# Designing an antibody Fv against a Nitrospirota thioredoxin

The target is a thioredoxin from an unclassified Nitrospirota bacterium, possibly one domain of a longer protein.

Target sequence: MKFFEILKKNAGANGKSNEITIINVDDHTFRTEVVQSDLPVLAYLWAEWCPSCIRQSKVIDEIAGTVSQKMRIVKINVDQSRQIVQLYSIRSIPTILLIRNGLELKRMVGCKSKRAIIKIVKQSLPVINFSATPALEDQLP

Starting Fv: VH: EVQLQQSGAELVKPGASVKLSCTASGFTITDYAMHWVKQRPEKGLEWIGRIYTRVGDIKYDPKFQDKATITADTSSNTAYLQLSSLTSEDTAVYYCAGGEHFELDYWGQGTTLTVSS VL: DIQMTQSPASLSASVGETVTITCRASGNLDDKLAWYQQKQGKSPQLLVYNVDKLADGVPSRFSGSGSGTQYSLKINSLQPEDFGSYYCQHGGIFTLTFGGGTKLEIK

Structure prediction before any mutation:
């Protein structure tokens, strides 16, 4: 939770208007943030007791720094999200869902590379673009 | 060498409570989940629950939610299973096991609990 | 929740034979499937995890396979020490579930 609380704070700082804010979602906020979203949603399911989820979370952060404003990215802690886990029949973590209007379009089970995730997103939603320049790698002379 | 040493056999009356212990050596219980498993004759293995002390997470099978209480003492490297309101259905061998969340790598020797009037 | 059906419930075989035990799930397990061996009067021991990964010290005559809802444990060239009970187990996000077990007896 502390890692995601830090991300939430930084997103609220409004320092980078063209970057996507990663939102933590649970059973209480799912309808508002995911089902009622006008944008397709990349949902990342995780838990604190899941070591491979730490590696996967870093990949999700990298994607958030490069993806266009035409997609929403959310992180869902399964321990606060039993209804979401039941709704999508989640059997293991880490898991990534691509969702539009609450409907699952794609499912990625296990730890996935940035390239693999981007490939699946582009195949399903060709309008979504990804920057080639990492946000943390600024212009250095 | 990893070992899980469980407390000795228990003979208790219906309605009582019992607290079983499992002391780990060769690893620290904060590094692993500590699970409890029930085995009655001819009933196979039933997972009761587990504690993951590193993050303070405890999970139970719903069948045991009101029967079992899992705790741990990291200073003594020991996990505990408390069973309340004992009935004859609680007569079983109880195993502790250490592992990750999804599977049970190391097993204790088992503790026989007999509930008899 | 996931229900696990293990078959056969009992099996008789001779030393040197090859046997297969199956485990069927009510839903996709996403490869979170393990196998355990329990010899008479002993604690269970992990044999296989994540469908087909052998635990440390497990002989290569044991192999796991499967995907989705159907999984198998194969024991090639049975040895006298292989007789006992075998359990499949699904590791769910909130709970773990064992199959009903298979008793492997000497013919």
């Amino acid at each position: 939770m502390k890692f995601f609380e830090i991300l939430k704070k930084n997103a609220g700082a409004n320092g980078k208007s063209n970057e996507i804010t990663i939102i933590n979602v649970d059973d209480h906020t799912f309808r508002t943030e995911v089902v009622q979203s006008d944008l397709p949603v990349l949902a990342y399911l995780w838990a604190e007791w899941c070591p491979s989820c730490i590696r996967q979370s870093k990949v999700i952060d990298e994607i958030a720094g490069t993806v266009s404003q035409k997609m929403r990215i959310v992180k869902i802690n399964v321990d606060q999200s039993r209804q979401i886990v039941q709704l999508y029949s989640i059997r293991s973590i880490p898991t990534i869902l691509l969702i539009r209007n609450g409907l699952e379009l794609k499912r990625m089970v296990g730890c996935k590379s940035k390239r693999a995730i981007i490939k699946i997103v582009k195949q399903s939603l060709p309008v979504i673009n990804f920057s080639a320049t990492p946000a943390l790698e600024d212009q250095l002379p | 060498e990893v070992q899980l040493q469980q407390s000795g056999a228990e003979l208790v009356k219906p309605g009582a409570s019992v607290k079983l212990s499992c002391t780990a050596s060769g690893f620290t219980i904060t590094d692993y989940a500590m699970h409890w498993v029930k085995q009655r004759p001819e009933k196979g293995l039933e997972w009761i629950g587990r504690i993951y002390t590193r993050v303070g997470d405890i999970k139970y099978d719903p069948k045991f939610q009101d029967k079992a209480t899992i705790t741990a003492d990291t200073s003594s490297n020991t996990a505990y299973l408390q069973l309340s309101s004992l009935t004859s259905e609680d007569t079983a061998v109880y195993y502790c096991a250490g592992g990750e969340h999804f599977e049970l790598d190391y097993w204790g020797q088992g503790t026989t609990l007999t509930v008899s009037s | 929740d996931i229900q696990m059906t293990q078959s056969p419930a009992s099996l008789s075989a001779s030393v040197g034979e090859t046997v297969t035990i199956t485990c069927r799930a009510s839903g996709n397990l996403d490869d979170k499937l393990a196998w355990y061996q329990q010899k008479q009067g002993k604690s269970p021991q992990l044999l296989v995890y994540n469908v087909d990964k052998l635990a440390d010290g497990v002989p290569s005559r044991f192999s796991g396979s499967g995907s989705g809802t159907q999984y198998s444990l194969k024991i090639n060239s049975l040895q006298p020490e292989d007789f006992g009970s075998y359990y499949c187990q699904h590791g769910g996000i909130f709970t773990l579930t064992f199959g009903g077990g298979t008793k492997l007896e000497i013919k």

The site is mostly loops. The starting heavy chain surrounds target W49, near E48 and D79, while the light chain meets V78, R82, V85, V109 and the stretch from I90 to I93. Binder residues carry H: or L: for heavy or light chain, and target residues have no prefix. Numbering is sequential along each chain.

All structures and binding effects here are computed predictions, not measurements. Each trial edits the running best and is compared with it.

## CDR-H3 and the light-chain loops

Problem: H:H101 rests against W49, and L:N28 grazes R91. What does H:H101Y/L:N28R do?

Solution: The pair is expected to help and becomes the running best. In a shifted pose, H:Y101 hydrogen-bonds to W49 and reaches F3 and F4, while L:R28 makes a backbone hydrogen bond with R91. Either gain could be responsible.

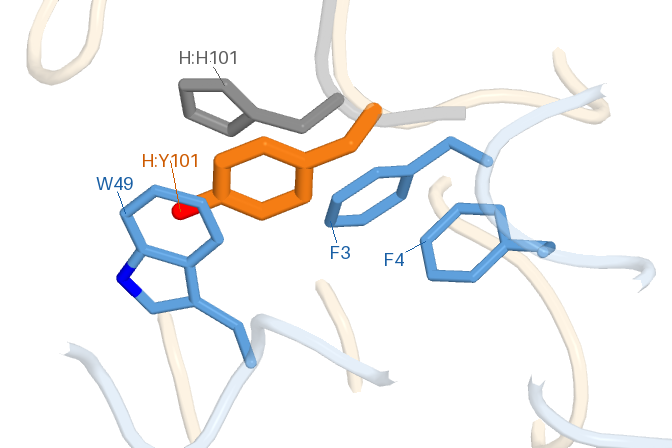
H:H101Y near F3, F4 and W49, with the old side chain gray, the new one orange and target residues blue. The close-ups each come from a single predicted structure, whose polar contacts are dashed; some don't hold up in repeat predictions, and the text doesn't count them.

Problem: H:G99 only brushes F4, whereas H:Y101 touches F3, F4 and W49. How does H:G99N/H:Y101T fare?

Solution: It is expected to hurt badly. The pose shifts, and neither new residue keeps a steady contact. Threonine is probably too short to replace the ring.

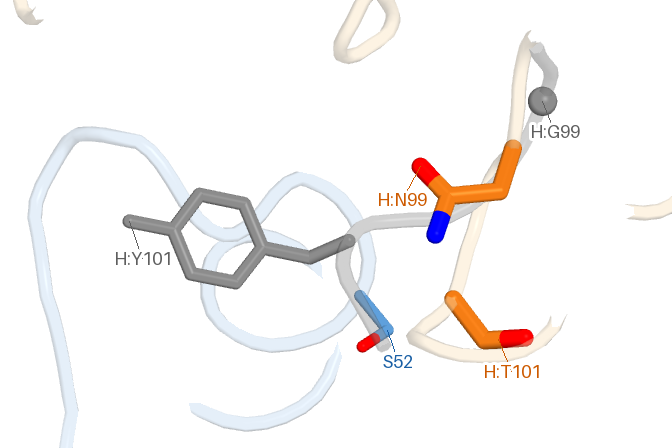
H:G99N/H:Y101T near S52, with the old binder laid onto the new pose.

Problem: H:Y101 bonds to W49, and L:F94 lies against V78, R82 and V85. What follows from H:Y101S/L:F94Y?

Solution: These edits are expected to hurt. The Fv docks differently, with H:S101 bonding to Q86 and L:Y94 meeting L87, Y88, L103 and the backbone of G102 and E104. Those contacts apparently do not repay the lost ones.

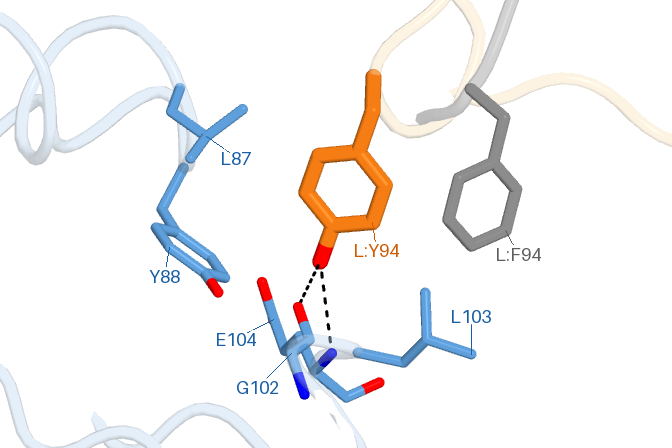
L:F94Y near L87, Y88, G102, L103 and E104, with the old binder overlaid.

Problem: From the same contacts, what if both positions stay aromatic, as in H:Y101F/L:F94Y?

Solution: This is expected to hurt greatly. In a shifted pose, H:F101 touches W49 and P51 but cannot hydrogen-bond. L:Y94 bonds to the V78 backbone and loses V85. Where each hydroxyl sits may matter, though neither edit is isolated.

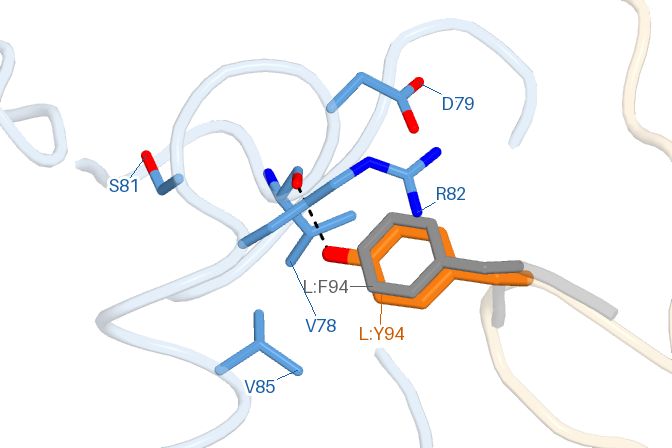
L:F94Y beside V78, D79, R82 and V85.

## Around W49 and the I93 backbone

Problem: H:Y52 contacts F4 and W49, and H:F102 contacts F3 and W49. What comes of H:Y52V/H:F102Y?

Solution: The combination is expected to help and is carried forward. H:V52 keeps W49, while H:Y102 moves onto S92 and bonds to the I93 backbone. As the pose shifts, H:Y101 trades its W49 hydrogen bond for one to that backbone too, and H:K59 returns to W49. Less bulk and a new hydroxyl may together seat the Fv better.

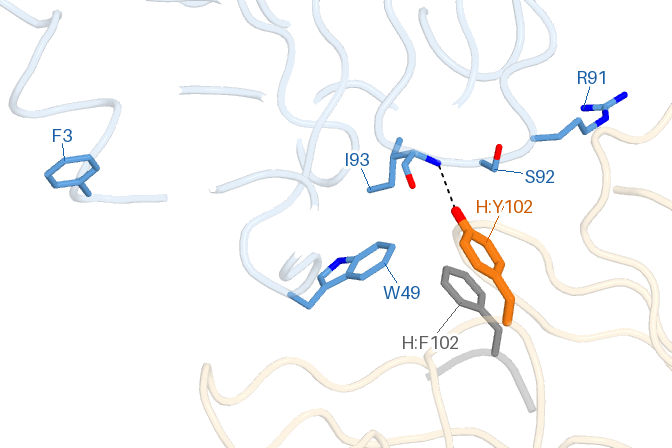
H:F102Y with F3, W49, R91, S92 and I93.

Problem: H:Y102 holds S92 and I93, while L:I93 nestles among W49, V78 and I90 through I93. What about H:Y102N/L:I93R?

Solution: Expect this to hurt severely. The binder relocates, with L:R93 at D38 and N101, close to the like-charged R100, which H:N102 merely skims. A charged side chain probably suits the original, largely nonpolar pocket poorly.

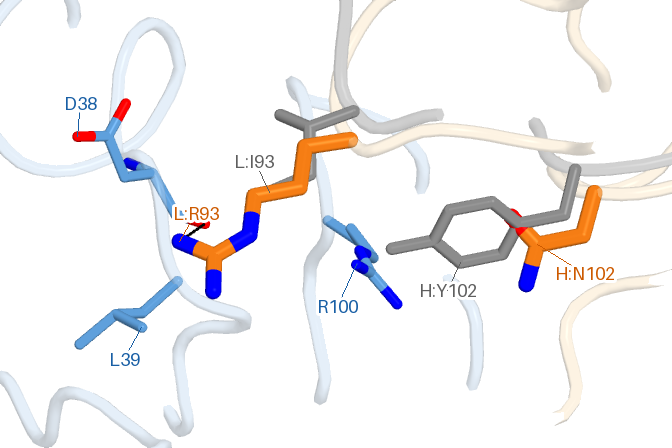
L:I93R/H:Y102N near D38, L39 and R100, with the old binder overlaid.

Problem: H:D57 touches W49 near the similarly negative D79, and H:Y102 bonds to the I93 backbone. How does H:D57E/H:Y102R compare?

Solution: It is expected to hurt a great deal. The model settles on no reliable pose, so contacts cannot explain the result.

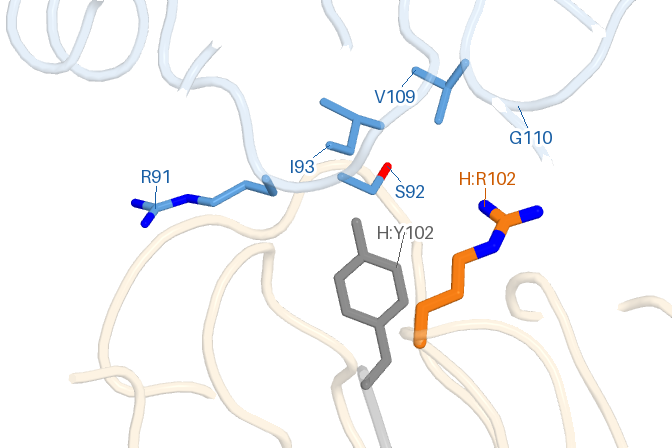
H:Y102R with R91, S92, I93, V109 and G110.

Problem: H:V55 leans on E48 and W49, and H:D57 sits between W49 and D79. What is the effect of H:V55I/H:D57G?

Solution: The pair is expected to hurt sharply. H:I55 keeps both partners, but H:G57 has no lasting contact. Lost packing or a looser loop may outweigh any relief from charge repulsion.

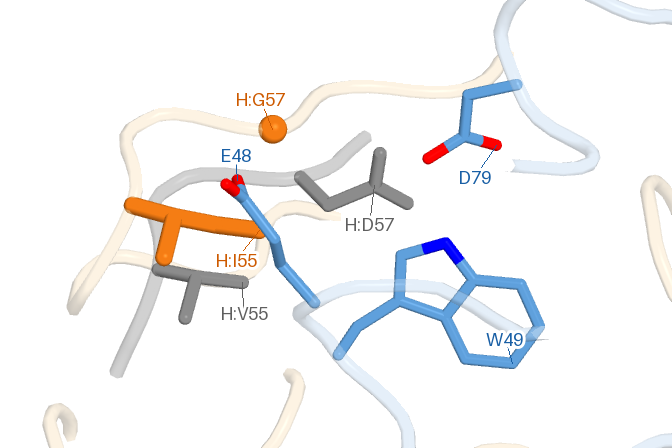
H:V55I/H:D57G beside E48, W49 and D79.

## The R91–S92 loop and the W49 face

Problem: L:D30 touches R91, S92 and V109, hydrogen-bonding to both the side chain and backbone of S92. L:G92 grazes R91. What does L:D30Y/L:G92E bring?

Solution: It is expected to hurt. L:Y30 reaches R107, L:E92 lies against R91, and L:I93 gains a backbone bond to R91. Both bonds from L:D30 to S92 vanish, however, which likely costs more.

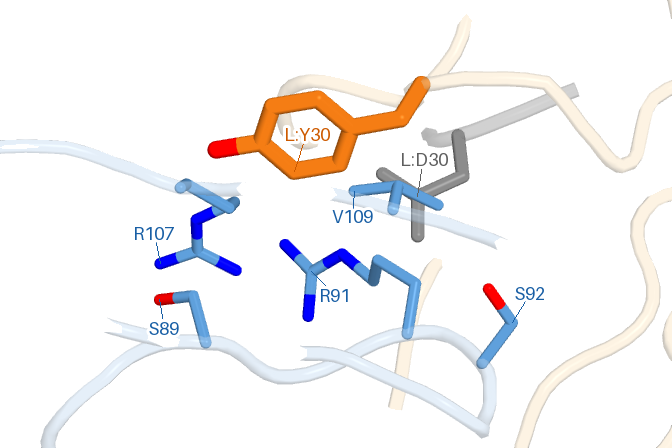
L:D30Y among S89, R91, S92, R107 and V109.

Problem: H:Y101 now covers W49, C50 and P51 and bonds to the I93 backbone. L:F94 spans V78, R82 and V85. How does H:Y101L/L:F94L perform?

Solution: The leucines are expected to hurt heavily. H:L101 retains only W49 and L:L94 only R82, while H:V52 and H:K59 lose W49. Hydrophobicity alone seems a poor substitute for flat rings.

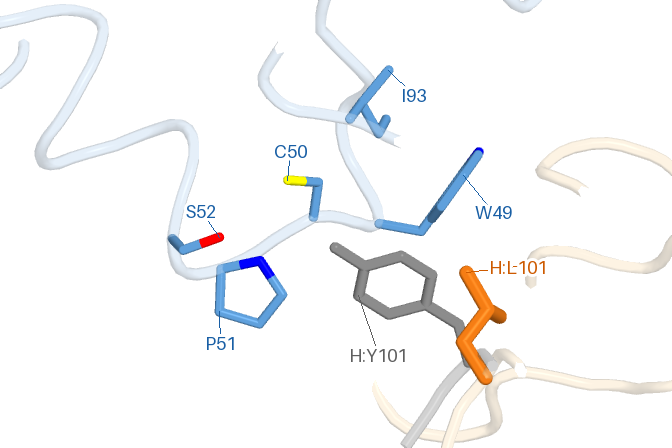
H:Y101L with W49, C50, P51, S52 and I93.

Problem: H:D57 meets W49, and L:D30 bonds to S92. What happens with H:D57G/L:D30Y?

Solution: Together they are expected to hurt badly. H:G57 loses W49, L:Y30 loses S92, and the shifted pose pulls H:Y102 off S92 and I93. A new bond from L:D31 to S92 apparently cannot compensate.

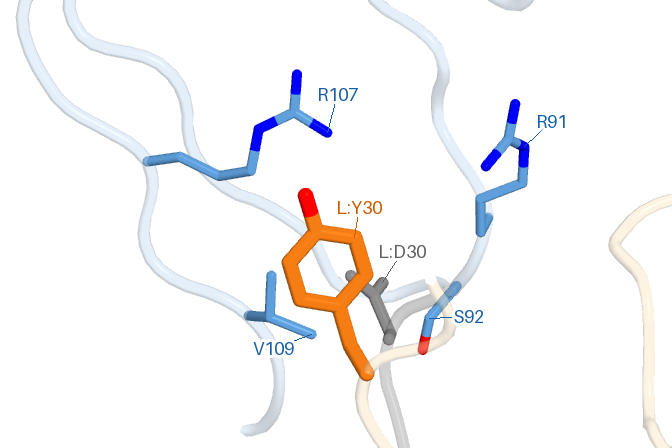
L:D30Y beside R91, S92, R107 and V109.

Problem: H:V52 touches W49, and L:R28 has its backbone bond with R91. What if H:V52Y/L:R28N restores the starting residues?

Solution: The reversal is expected to hurt. H:Y52 still meets W49, but L:N28 only brushes R91. H:Y102 loses its contacts and L:D30 its bond to the S92 backbone, suggesting that one or both edited positions help seat other residues.

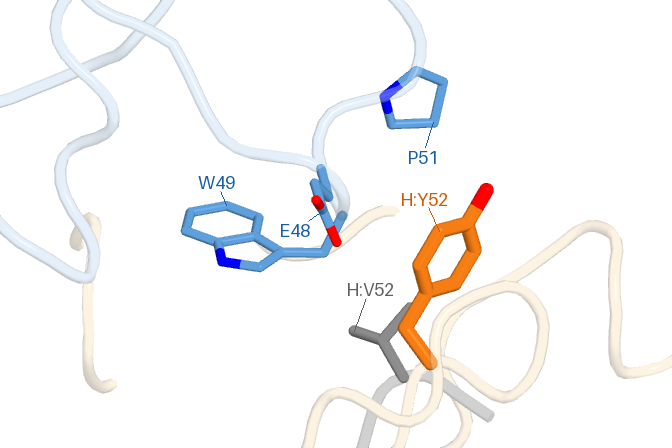
H:V52Y next to E48, W49 and P51.

Problem: H:Y101 contacts W49, C50, P51 and I93, while H:D105 has no steady partner. Where does H:Y101H/H:D105P lead?

Solution: It is expected to help and becomes the running best. H:H101 touches only W49, H:P105 stays off the target, and H:K59 is no longer close to the positive R82. The contacts do not clearly explain the gain, though proline might stiffen CDR-H3.

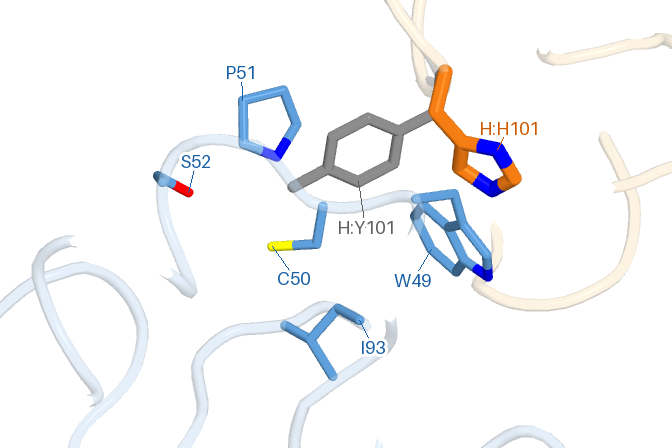
H:Y101H with W49, C50, P51, S52 and I93.

## CDR-L1, CDR-L3 and their heavy-chain neighbors

Problem: L:D30 grips S92 and touches R91 and V109, while L:G91 skims R91. What results from L:D30P/L:G91A?

Solution: This is expected to hurt considerably. L:A91 adds no real contact. L:P30 stays against R91 and S92 but loses V109 and both hydrogen bonds, a plausible cause.

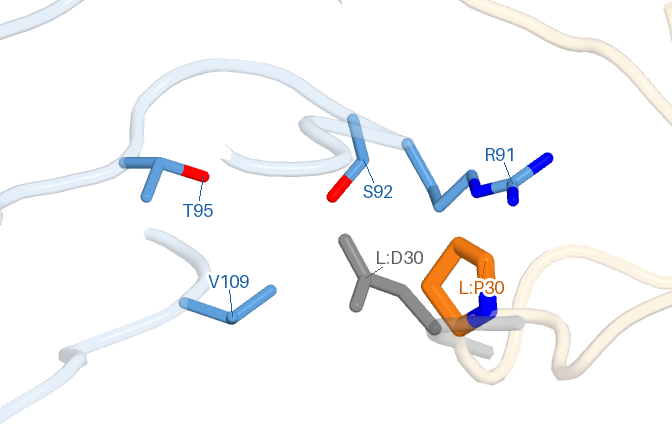
L:D30P near R91, S92, T95 and V109.

Problem: H:E100 grazes P51, and L:I93 fits among W49, V78 and I90 through S92. How does H:E100R/L:I93T turn out?

Solution: These edits are expected to hurt greatly. The Fv adopts another pose, with H:R100 bonding to the backbone of E104 and L105, and L:T93 against D38. A more polar residue may again fail to hold the pocket, though the charge reversal could also contribute.

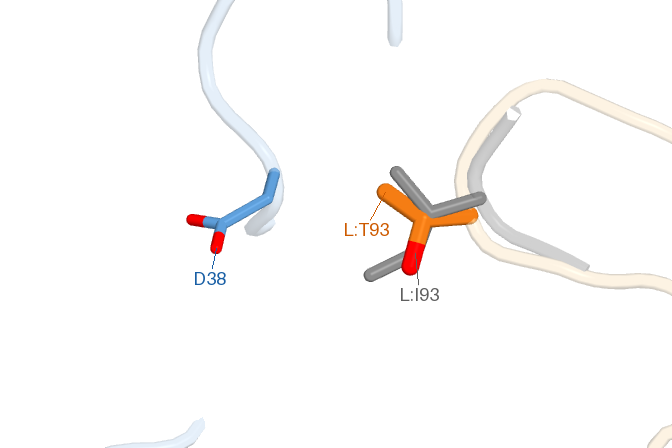
L:I93T near D38, with the old binder overlaid.

Problem: L:G27 brushes R91, and L:R28 makes a backbone bond with it. What does L:G27Y/L:R28D change?

Solution: The pair is expected to hurt. L:Y27 lies against R91, but L:D28 hardly reaches it despite their opposite charges. L:I2 loses R91 and L:D30 its S92 backbone bond, so loop placement may matter more than charge.

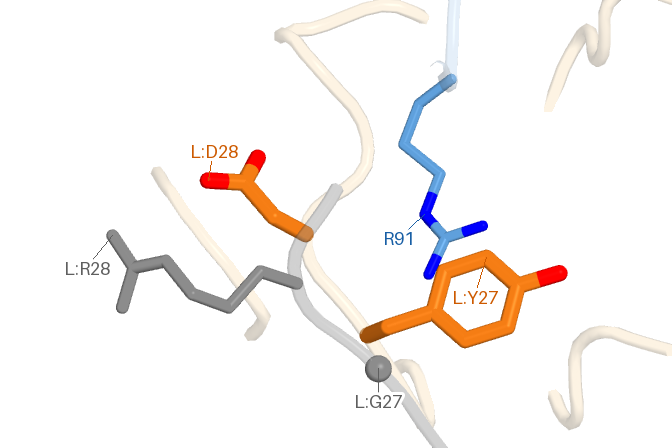
L:G27Y/L:R28D beside R91.

Problem: H:K59 touches W49 and forms a salt bridge with D79, while L:D30 bonds to S92. What about H:K59R/L:D30T?

Solution: It is expected to hurt severely. H:R59 keeps the bridge but leaves W49 and approaches the positive R82. L:T30 retains only V109, and L:F94 loses V78. Preserving charge or polarity seems insufficient without the same shape.

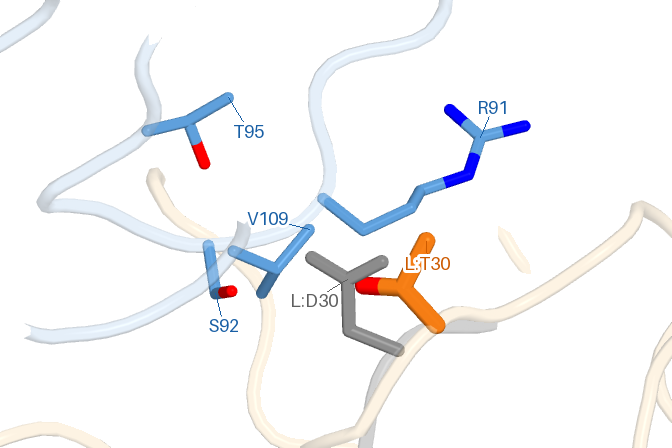
L:D30T near R91, S92, T95 and V109.

## What this target wants

The overall best design carries H:Y52V/H:F102Y/H:D105P/L:N28R, with histidine restored at H:101. It is predicted to bind far better than the start, through a confidently modelled interface.

Final Fv: VH: EVQLQQSGAELVKPGASVKLSCTASGFTITDYAMHWVKQRPEKGLEWIGRIVTRVGDIKYDPKFQDKATITADTSSNTAYLQLSSLTSEDTAVYYCAGGEHYELPYWGQGTTLTVSS VL: DIQMTQSPASLSASVGETVTITCRASGRLDDKLAWYQQKQGKSPQLLVYNVDKLADGVPSRFSGSGSGTQYSLKINSLQPEDFGSYYCQHGGIFTLTFGGGTKLEIK

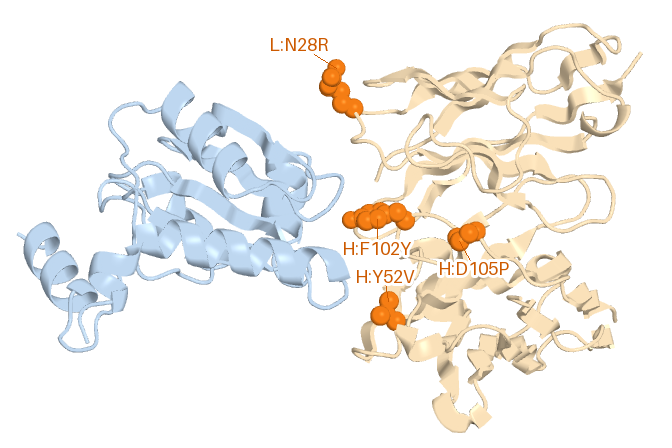
The whole final complex, with the target pale blue, the binder pale orange and side chains that differ from the start as orange spheres.

Every trial pairs two edits, so individual preferences are inferences. Around W49, the predictions favor compact H:V52 and H:V55, H:D57, and H:K59 with its salt bridge to D79. At H:101 they favor a ring that can hydrogen-bond, histidine or tyrosine, and the best design pairs histidine with H:P105.

Along R91 to I93, they favor hydrogen bonds from L:R28, L:D30 and H:Y102. Nonpolar L:I93 fills the pocket between this loop and W49, and aromatic L:F94 covers V78, R82 and V85.

The predictions argue against polar or charged residues at L:93, tyrosine or leucine at L:94, glycine at H:57, and replacing L:D30 or H:Y102. New contacts are seldom expected to help when they cost the hold on W49 or S92.